# Side-chain replacements in a minibinder against an Aquimarina STAS/SEC14 protein

The target was a STAS/SEC14 domain-containing protein from Aquimarina.

Target sequence: MPNSLKNELIKKHTIANIGTFYCYDHFMISEINEGVIVDLKMTLEVTNTLTKKYYGRKKPFVYITNRVNSYSMDPTIHFETAKMLPNTLGYAIVTYDKTNTDVANLEKAFLKIPIQIFHSLDQAVQWAESIIPKD

Starting binder sequence: GLKEEVEEIILLIAALEAVYPILEFAVASAISEGKPKDGIRQLQYWRRIIKENIPAAKRARPITIRAWRAAS

Computed backbone of the complex, before any changes:
């Protein structure tokens, strides 16, 4: 869990057979379940029932994927989410082993927005806070 | 619009082709080094998805370019 002294969780949402999602004011943390294969159908479900609910298409936010479990995804999905969520300011990937880090580095080729790999969730949250516009 | 769709398919093909040989090497290395089976399966899934998407994207490219030219 991130350091919540500075951030208040709006909603913790668990979607069976996909994962758990933590929605904050300007960033969203995902933790996908062990062994899941994330395809476009799953991504559309999360986007349309959750991500758009809290951030719409205009409220700036950072997406943080906390890869505490081993799972697979279709990296071409990033081209679709870029169209659906133009308000995504950054993509943070938190990895805890070499294989997930290697995959995350390859994943960068599919993303045009700011993307960074971290080995600590707290550092990913600090980065997200640094790129969110101040009002 | 159609211009953005053409740009996207070109970028998709470039990303797939850049990643595929690196991933082929990563899979071979992981197997040779005896890395954990879950990690190898993750890399193999990525390799399969990327390999399947290259010919599909290449088939779509001339169709998308033709549509854009006709509408322009």
């Amino acid at each position: 869990m991130p350091n919540s002294l500075k951030n208040e969780l709006i909603k913790k949402h668990t979607i069976a057979n996909i994962g758990t999602f933590y929605c904050y004011d300007h960033f969203m943390i995902s933790e996908i379940n062990e062994g899941v294969i994330v395809d476009l159908k799953m991504t559309l479900e999360v986007t349309n029932t959750l991500t758009k609910k809290y951030y719409g298409r205009k409220k700036p936010f950072v997406y943080i994927t906390n890869r505490v479990n081993s799972y697979s995804m279709d990296p071409t999905i990033h081209f679709e989410t870029a169209k659906m969520l133009p308000n995504t300011l950054g993509y943070a990937i938190v990895t805890y082993d070499k294989t997930n880090t290697d995959v995350a580095n390859l994943e960068k080729a599919f993303l045009k927005i700011p993307i960074q790999i971290f080995h600590s969730l707290d550092q990913a949250v600090q980065w997200a806070e640094s790129i969110i516009p101040k009002d | 619009g159609l211009k953005e769709e053409v740009e996207e398919i070109i970028l998709l093909i470039a990303a797939l082709e850049a990643v595929y040989p690196i991933l082929e090497f990563a899979v071979a290395s992981a197997i040779s080094e005896g890395k954990p089976k879950d990690g190898i399966r993750q890399l193999q899934y990525w390799r399969r998805i990327i390999k399947e998407n290259i010919p599909a994207a290449k088939r779509a490219r001339p169709i998308t370019i033709r549509a854009w030219r006709a509408a322009s």

All structures and binding effects were computed, not measured.

## Ser29Glu

Ser29, in the binder's first helix, had no lasting contact with the target. Replacing it with glutamate left computed binding essentially unchanged, and the starting design was retained. Glu29 found no steady partner either, which probably explained why the added charge mattered so little.

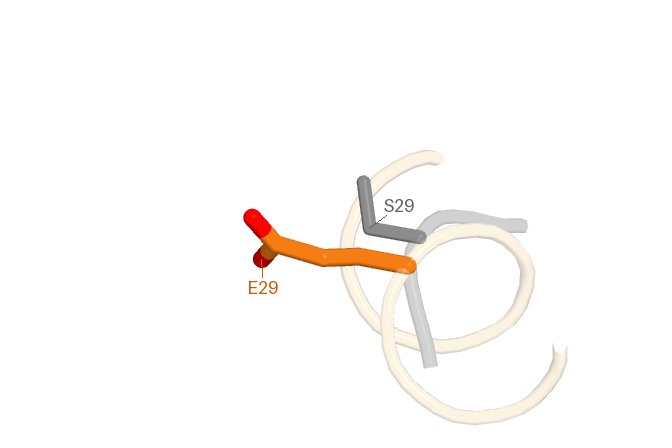
Ser29Glu, with the old side chain gray and the new one orange; target residues, blue in other close-ups, are too distant to appear. Dashes in these pictures mark polar contacts in a single prediction; the description keeps to bonds found in a majority of the models.

## Gly39Asn + Gln42Ile

In the binder's second helix, Gly39 only grazed target Thr99, while Gln42 lay against target Tyr71 and hydrogen-bonded to its backbone and to Asn100. The double mutant was predicted to bind better and became the best design so far.

Asn39 rested against Thr99 and formed a hydrogen bond with it, while Ile42 traded the glutamine's hydrogen bonds for contact with target Ser70. The new bond to Thr99 may have supplied the gain, but this mutant alone could not separate the two replacements.

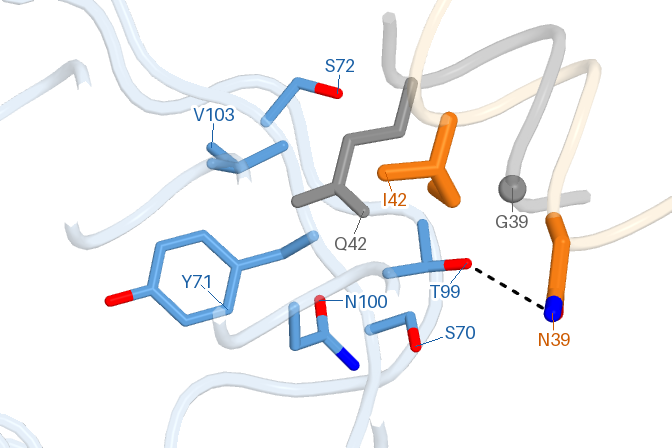
Gly39Asn + Gln42Ile, with target Ser70, Tyr71, Ser72, Thr99, Asn100 and Val103.

## Asn53Lys

Farther along the second helix, binder Asn53 touched target Thr76. Computed binding went up with lysine, and the replacement was carried forward. Lys53 kept that contact and added a hydrogen bond to Thr76 and a salt bridge to target Asp74. Its long, flexible chain apparently delivered a positive charge to where the acidic loop residue could use it.

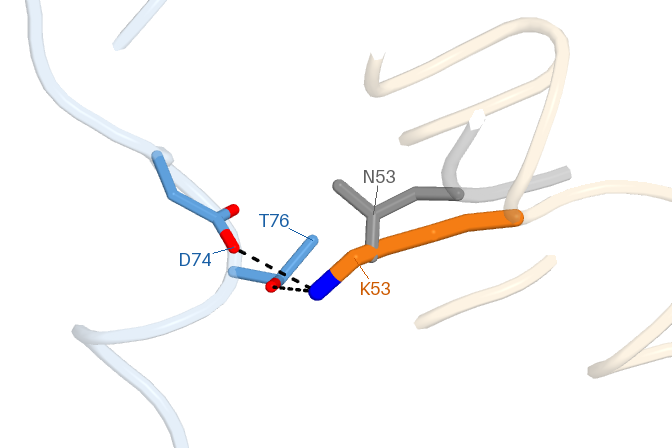
Asn53Lys beside target Asp74 and Thr76.

## Lys53Tyr

Tyrosine next replaced the binder lysine that engaged target Asp74 and Thr76. This mutant was far inferior by the score, so lysine stayed. No reliable bound arrangement emerged. Loss of the salt bridge probably contributed, but since uncharged asparagine had been tolerated, the bulky ring may also have fitted poorly.

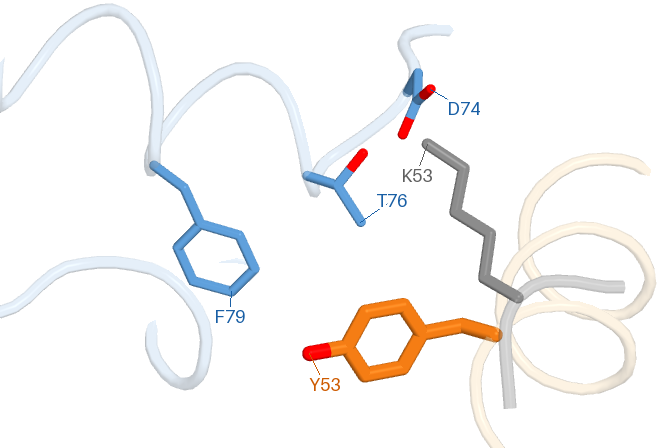
Lys53Tyr with target Asp74, Thr76 and Phe79.

## Leu11Phe + Leu23Arg

Two leucines of the binder's first helix were replaced together: Leu11, which lay against target Phe79, and Leu23, which met target Leu106. Computed binding fell sharply, and the pair was dropped. The binder could no longer be placed with confidence. A larger ring beside Phe79, a charge beside nonpolar Leu106, or both could have been responsible.

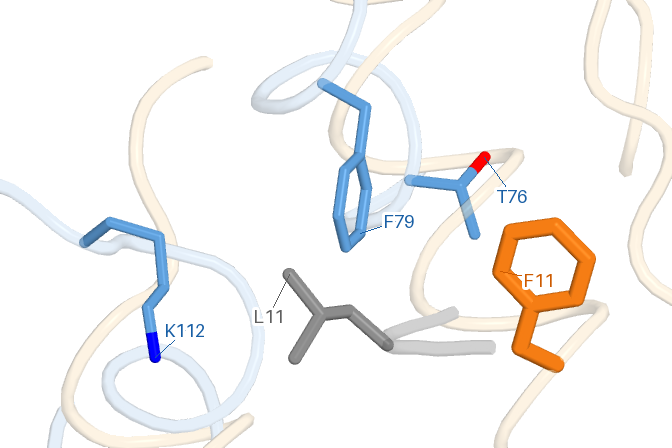
Leu11Phe, overlaid on the earlier design's pose, with target Thr76, Phe79 and Lys112.

## Leu12Asp

Binder Leu12, in the first helix, nestled against target Thr76 and Phe79. The aspartate mutant was predicted to bind much worse and was discarded.

Asp12 still touched Phe79 and formed a salt bridge with target Lys112, but binder Glu8 lost both its contact with Phe79 and its salt bridge to target Lys83. The new ion pair apparently could not repay those losses and the cost of stripping water from a carboxylate beside an aromatic ring.

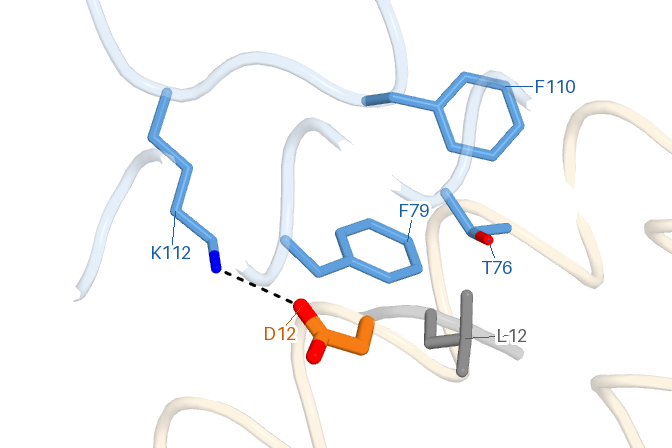
Leu12Asp among target Thr76, Phe79, Phe110 and Lys112.

## Ala15Gly

Ala15, in the binder's first helix, sat against target Ala109 and Phe110. With glycine there, computed binding went down, and alanine was kept. Gly15 only brushed the two residues. Removing the methyl group probably loosened a close fit, and glycine's flexibility may also have weakened the helix.

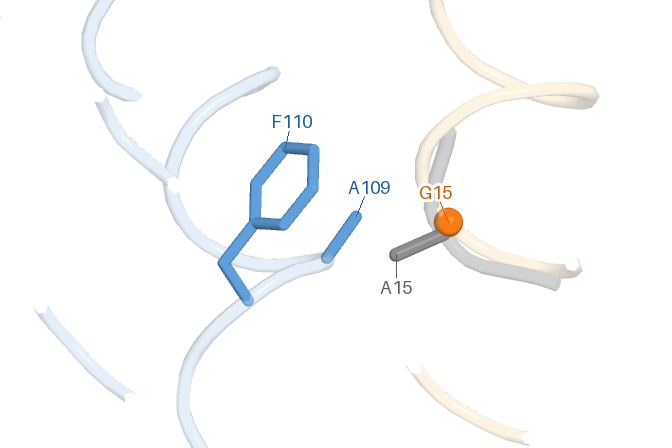
Ala15Gly opposite target Ala109 and Phe110.

## Leu23Pro

Binder Leu23, a partner of target Leu106, was now replaced on its own by proline. The mutant ranked far below the best design so far by the score and was set aside. Its position on the target was uncertain. Proline lacks the backbone amide hydrogen that a helix uses, so distortion of the first helix may have mattered as much as the missing leucine.

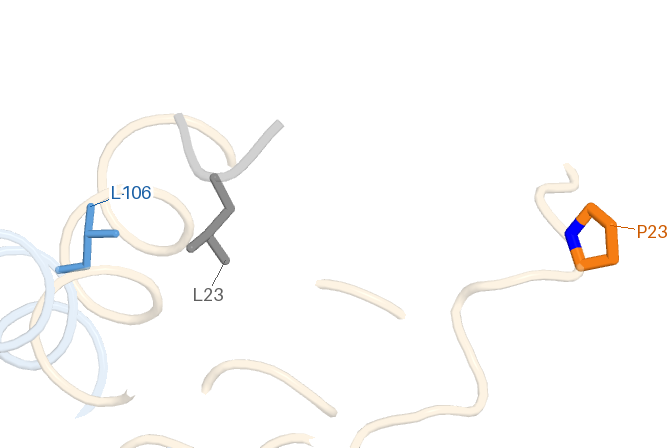
Leu23Pro, overlaid on the earlier design's pose, near target Leu106.

## Ile42Thr

Threonine replaced binder Ile42, which touched target Ser70 from the second helix. The mutant was inferior by the score and was not kept. Thr42 made only glancing contact with target Tyr71, Ser72, Asn100 and Val103. It was probably too short either to pack as isoleucine did or to reach the hydrogen-bond partners of the original glutamine.

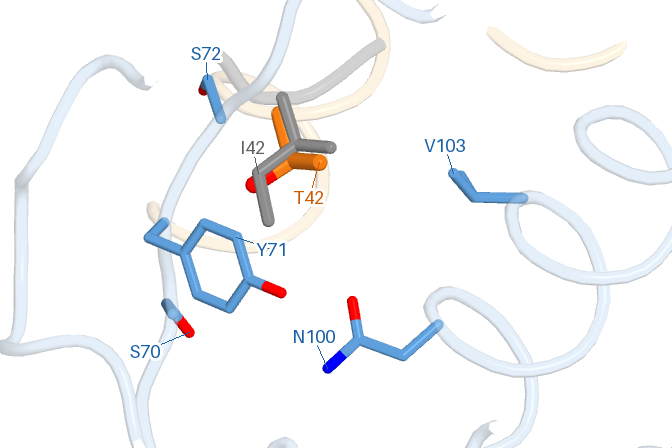
Ile42Thr with target Ser70, Tyr71, Ser72, Asn100 and Val103.

## Glu8Asp + Trp46Lys

Glu8, in the binder's first helix, touched target Phe79 and formed a salt bridge with Lys83, close to the like charge of Glu80. Trp46, in its second helix, hydrogen-bonded to the backbone of target Met73 and lay among Pro75, Val103, Leu106 and Glu107. Replacing both sent computed binding steeply down, and neither change was retained.

The shorter Asp8 paired with target Lys112 instead. Lys46 preserved the bond to Met73, but of the ring's other partners it kept only Val103. Lost nonpolar packing was a plausible cause, although the rerouted salt bridge may have shared the blame.

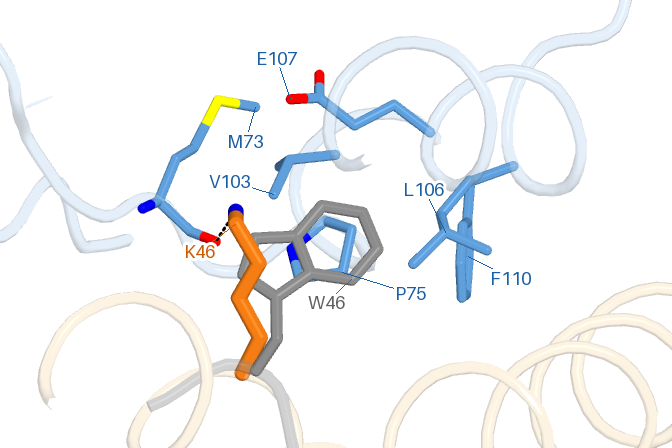
Trp46Lys among target Met73, Pro75, Val103, Leu106, Glu107 and Phe110.

## Glu8Met + Lys53Leu

Binder Glu8 and Lys53 formed salt bridges with target Lys83 and Asp74, respectively, and both gave way to nonpolar residues. Predicted binding was much worse, so the charged residues stayed. The modelled complex was too uncertain for its contacts to be read. Neither new side chain could form an ion pair, which likely mattered, though the cost of each was unresolved.

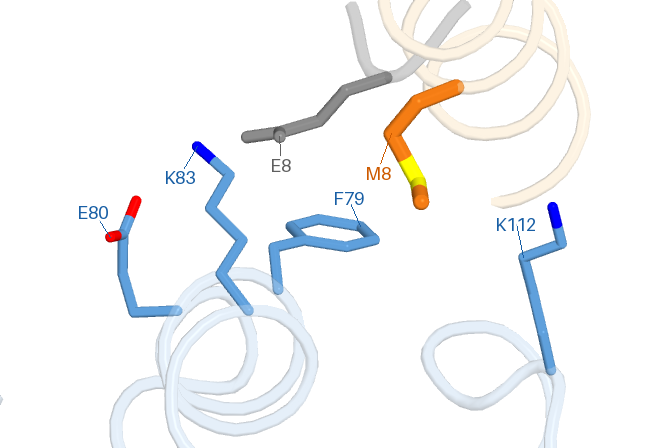
Glu8Met with target Phe79, Glu80, Lys83 and Lys112.

## Leu43Arg + Trp46Leu

In the binder's second helix, Leu43 touched target Thr99, and Trp46 spanned the space from target Met73 to Val103 and Leu106. By the score the double mutant was greatly inferior, and it went no further. It yielded no dependable complex. Leucine offered neither the breadth nor the hydrogen-bond donor of an indole ring, but the arginine could also have interfered.

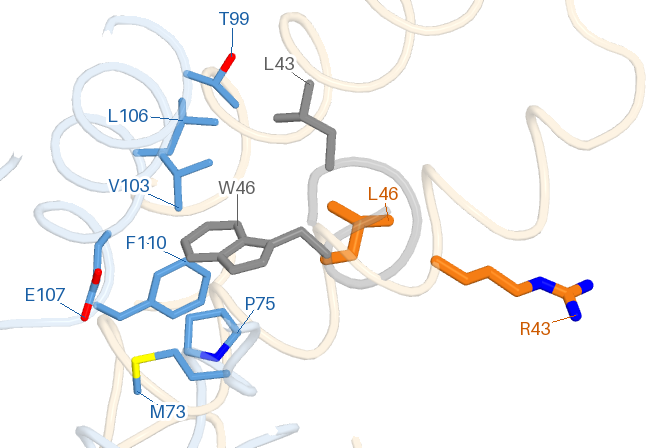
Leu43Arg + Trp46Leu, overlaid on the earlier design's pose, with target residues including Met73, Thr99, Val103 and Leu106.

## Trp46Ala

Alanine alone replaced binder Trp46, removing the ring that bonded to target Met73 and contacted Pro75, Val103, Leu106 and Glu107. Computed binding dropped heavily, and tryptophan was retained. No convincing placement of the binder remained. This mutant isolated the importance of Trp46, whose ring probably anchored the second helix by combining broad packing with a directed hydrogen bond.

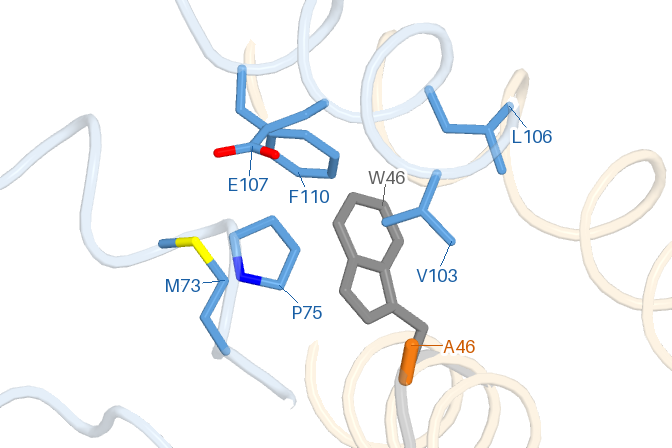
Trp46Ala, overlaid on the earlier design's pose, with target Met73, Pro75, Val103, Leu106, Glu107 and Phe110.

## Val19Ile

Val19, in the binder's first helix, rested on target Leu106 and Phe110, and isoleucine enlarged it by one methylene group. The mutant was predicted to bind far worse, so valine stayed. Ile19 kept both partners and also reached target Ala109, so the contacts did not explain the loss. Crowding at an already snug site was one possibility.

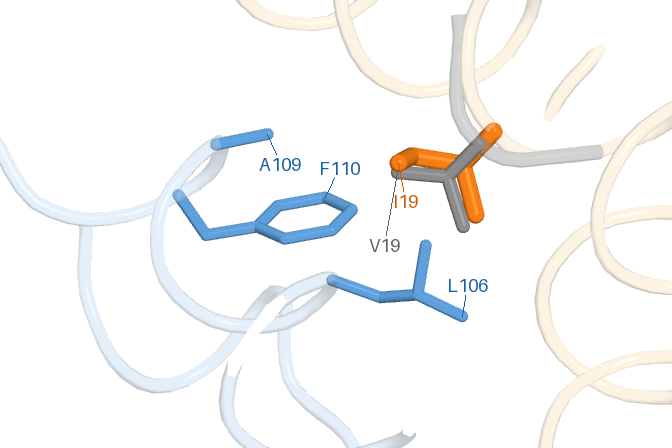
Val19Ile against target Leu106, Ala109 and Phe110.

## Ala26Leu + Asp38Gly

Ala26, in the binder's first helix, had no stable target contact, while Asp38, in its second, lay near the like charge of target Glu34. The double mutant was superior by the score and became the best design so far.

Leu26 reached across to lie against target Asp102, and Gly38 made no persistent contact. Added packing, relief of charge repulsion, or both could have produced the gain.

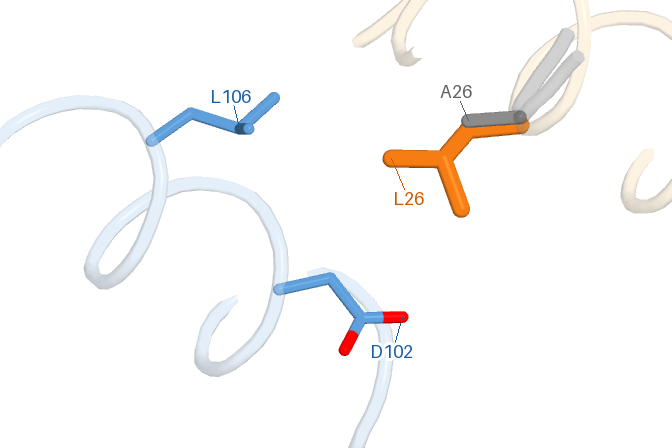
Ala26Leu with target Asp102 and Leu106.

## Leu11Glu

Binder Leu11 now touched both Phe79 and Lys112 of the target. Its glutamate mutant was predicted to bind about equally well, and leucine was kept. Glu11 maintained contact with Phe79 and formed a salt bridge to Lys112. The ion pair may have just offset the loss of a hydrophobic side chain.

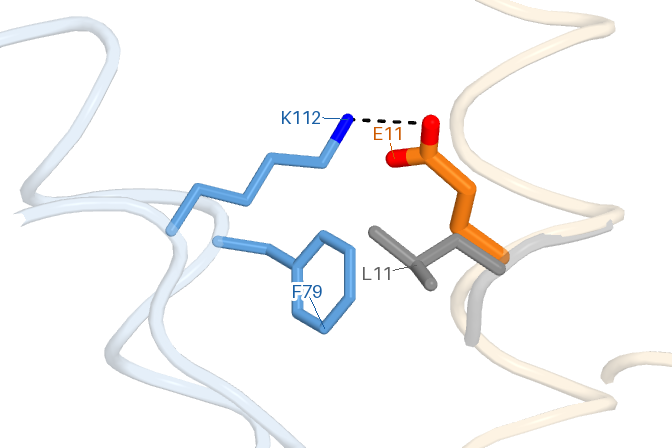
Leu11Glu with target Phe79 and Lys112.

## Leu11Glu + Ile42Gln

The same replacement of binder Leu11, beside target Phe79 and Lys112, was combined with a return to glutamine at binder position 42, where isoleucine now contacted target Ser70, Tyr71 and Val103. Computed binding held roughly level, and neither replacement was adopted.

Glu11 again paired with Lys112. Gln42 recovered its hydrogen bonds to the Tyr71 backbone and target Asn100, and binder Asn39 gained one to Ser70. Since Leu11Glu alone had been neutral, glutamine and isoleucine appeared about equivalent here. That pointed indirectly to Asn39 as the source of the gain from Gly39Asn + Gln42Ile.

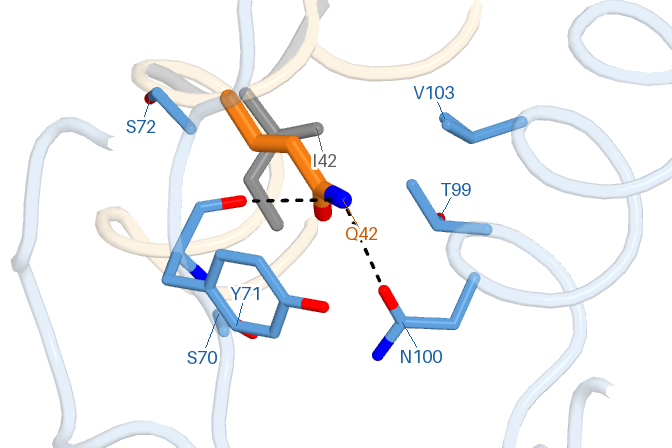
Ile42Gln with target Ser70, Tyr71, Ser72, Thr99, Asn100 and Val103.

## The final design and the target's preferences

The best design overall carried Ala26Leu + Asp38Gly + Gly39Asn + Gln42Ile + Asn53Lys. It was predicted to bind far better than the start, with a confidently modelled interface.

Final binder sequence: GLKEEVEEIILLIAALEAVYPILEFLVASAISEGKPKGNIRILQYWRRIIKEKIPAAKRARPITIRAWRAAS

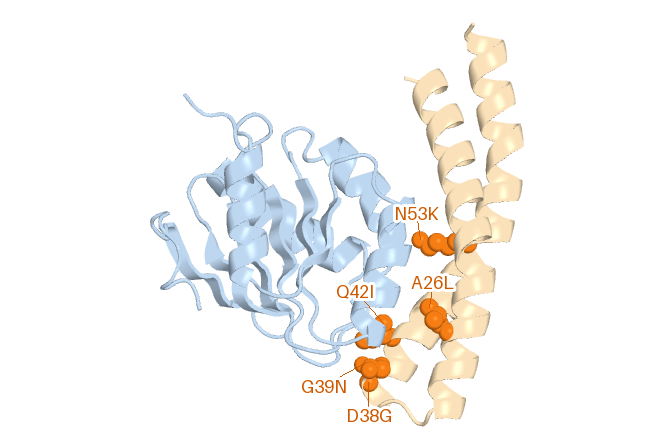
The final complex, with the target pale blue, the binder pale orange and the side chains that differ from the start as orange spheres.

The predictions favored a closely fitted nonpolar face on the binder's first helix, covering target Phe79, Leu106, Ala109 and Phe110. It called for leucine at binder positions 12 and 23, alanine at 15 and valine at 19. On the second helix, they favored tryptophan at 46, bonded to the target's Met73 backbone, and lysine at 53, paired with target Asp74.

Binder position 42 accepted isoleucine or glutamine, and position 11 leucine or glutamate. Support for binder Glu8 near target Lys83, Asn39 near target Thr99, Leu26 near target Asp102 and removal of the acid at binder position 38 came only from double mutants.

The predictions argued against aspartate at binder position 12, glycine at 15, isoleucine at 19, proline at 23, threonine at 42, tyrosine at 53 and smaller side chains in place of Trp46.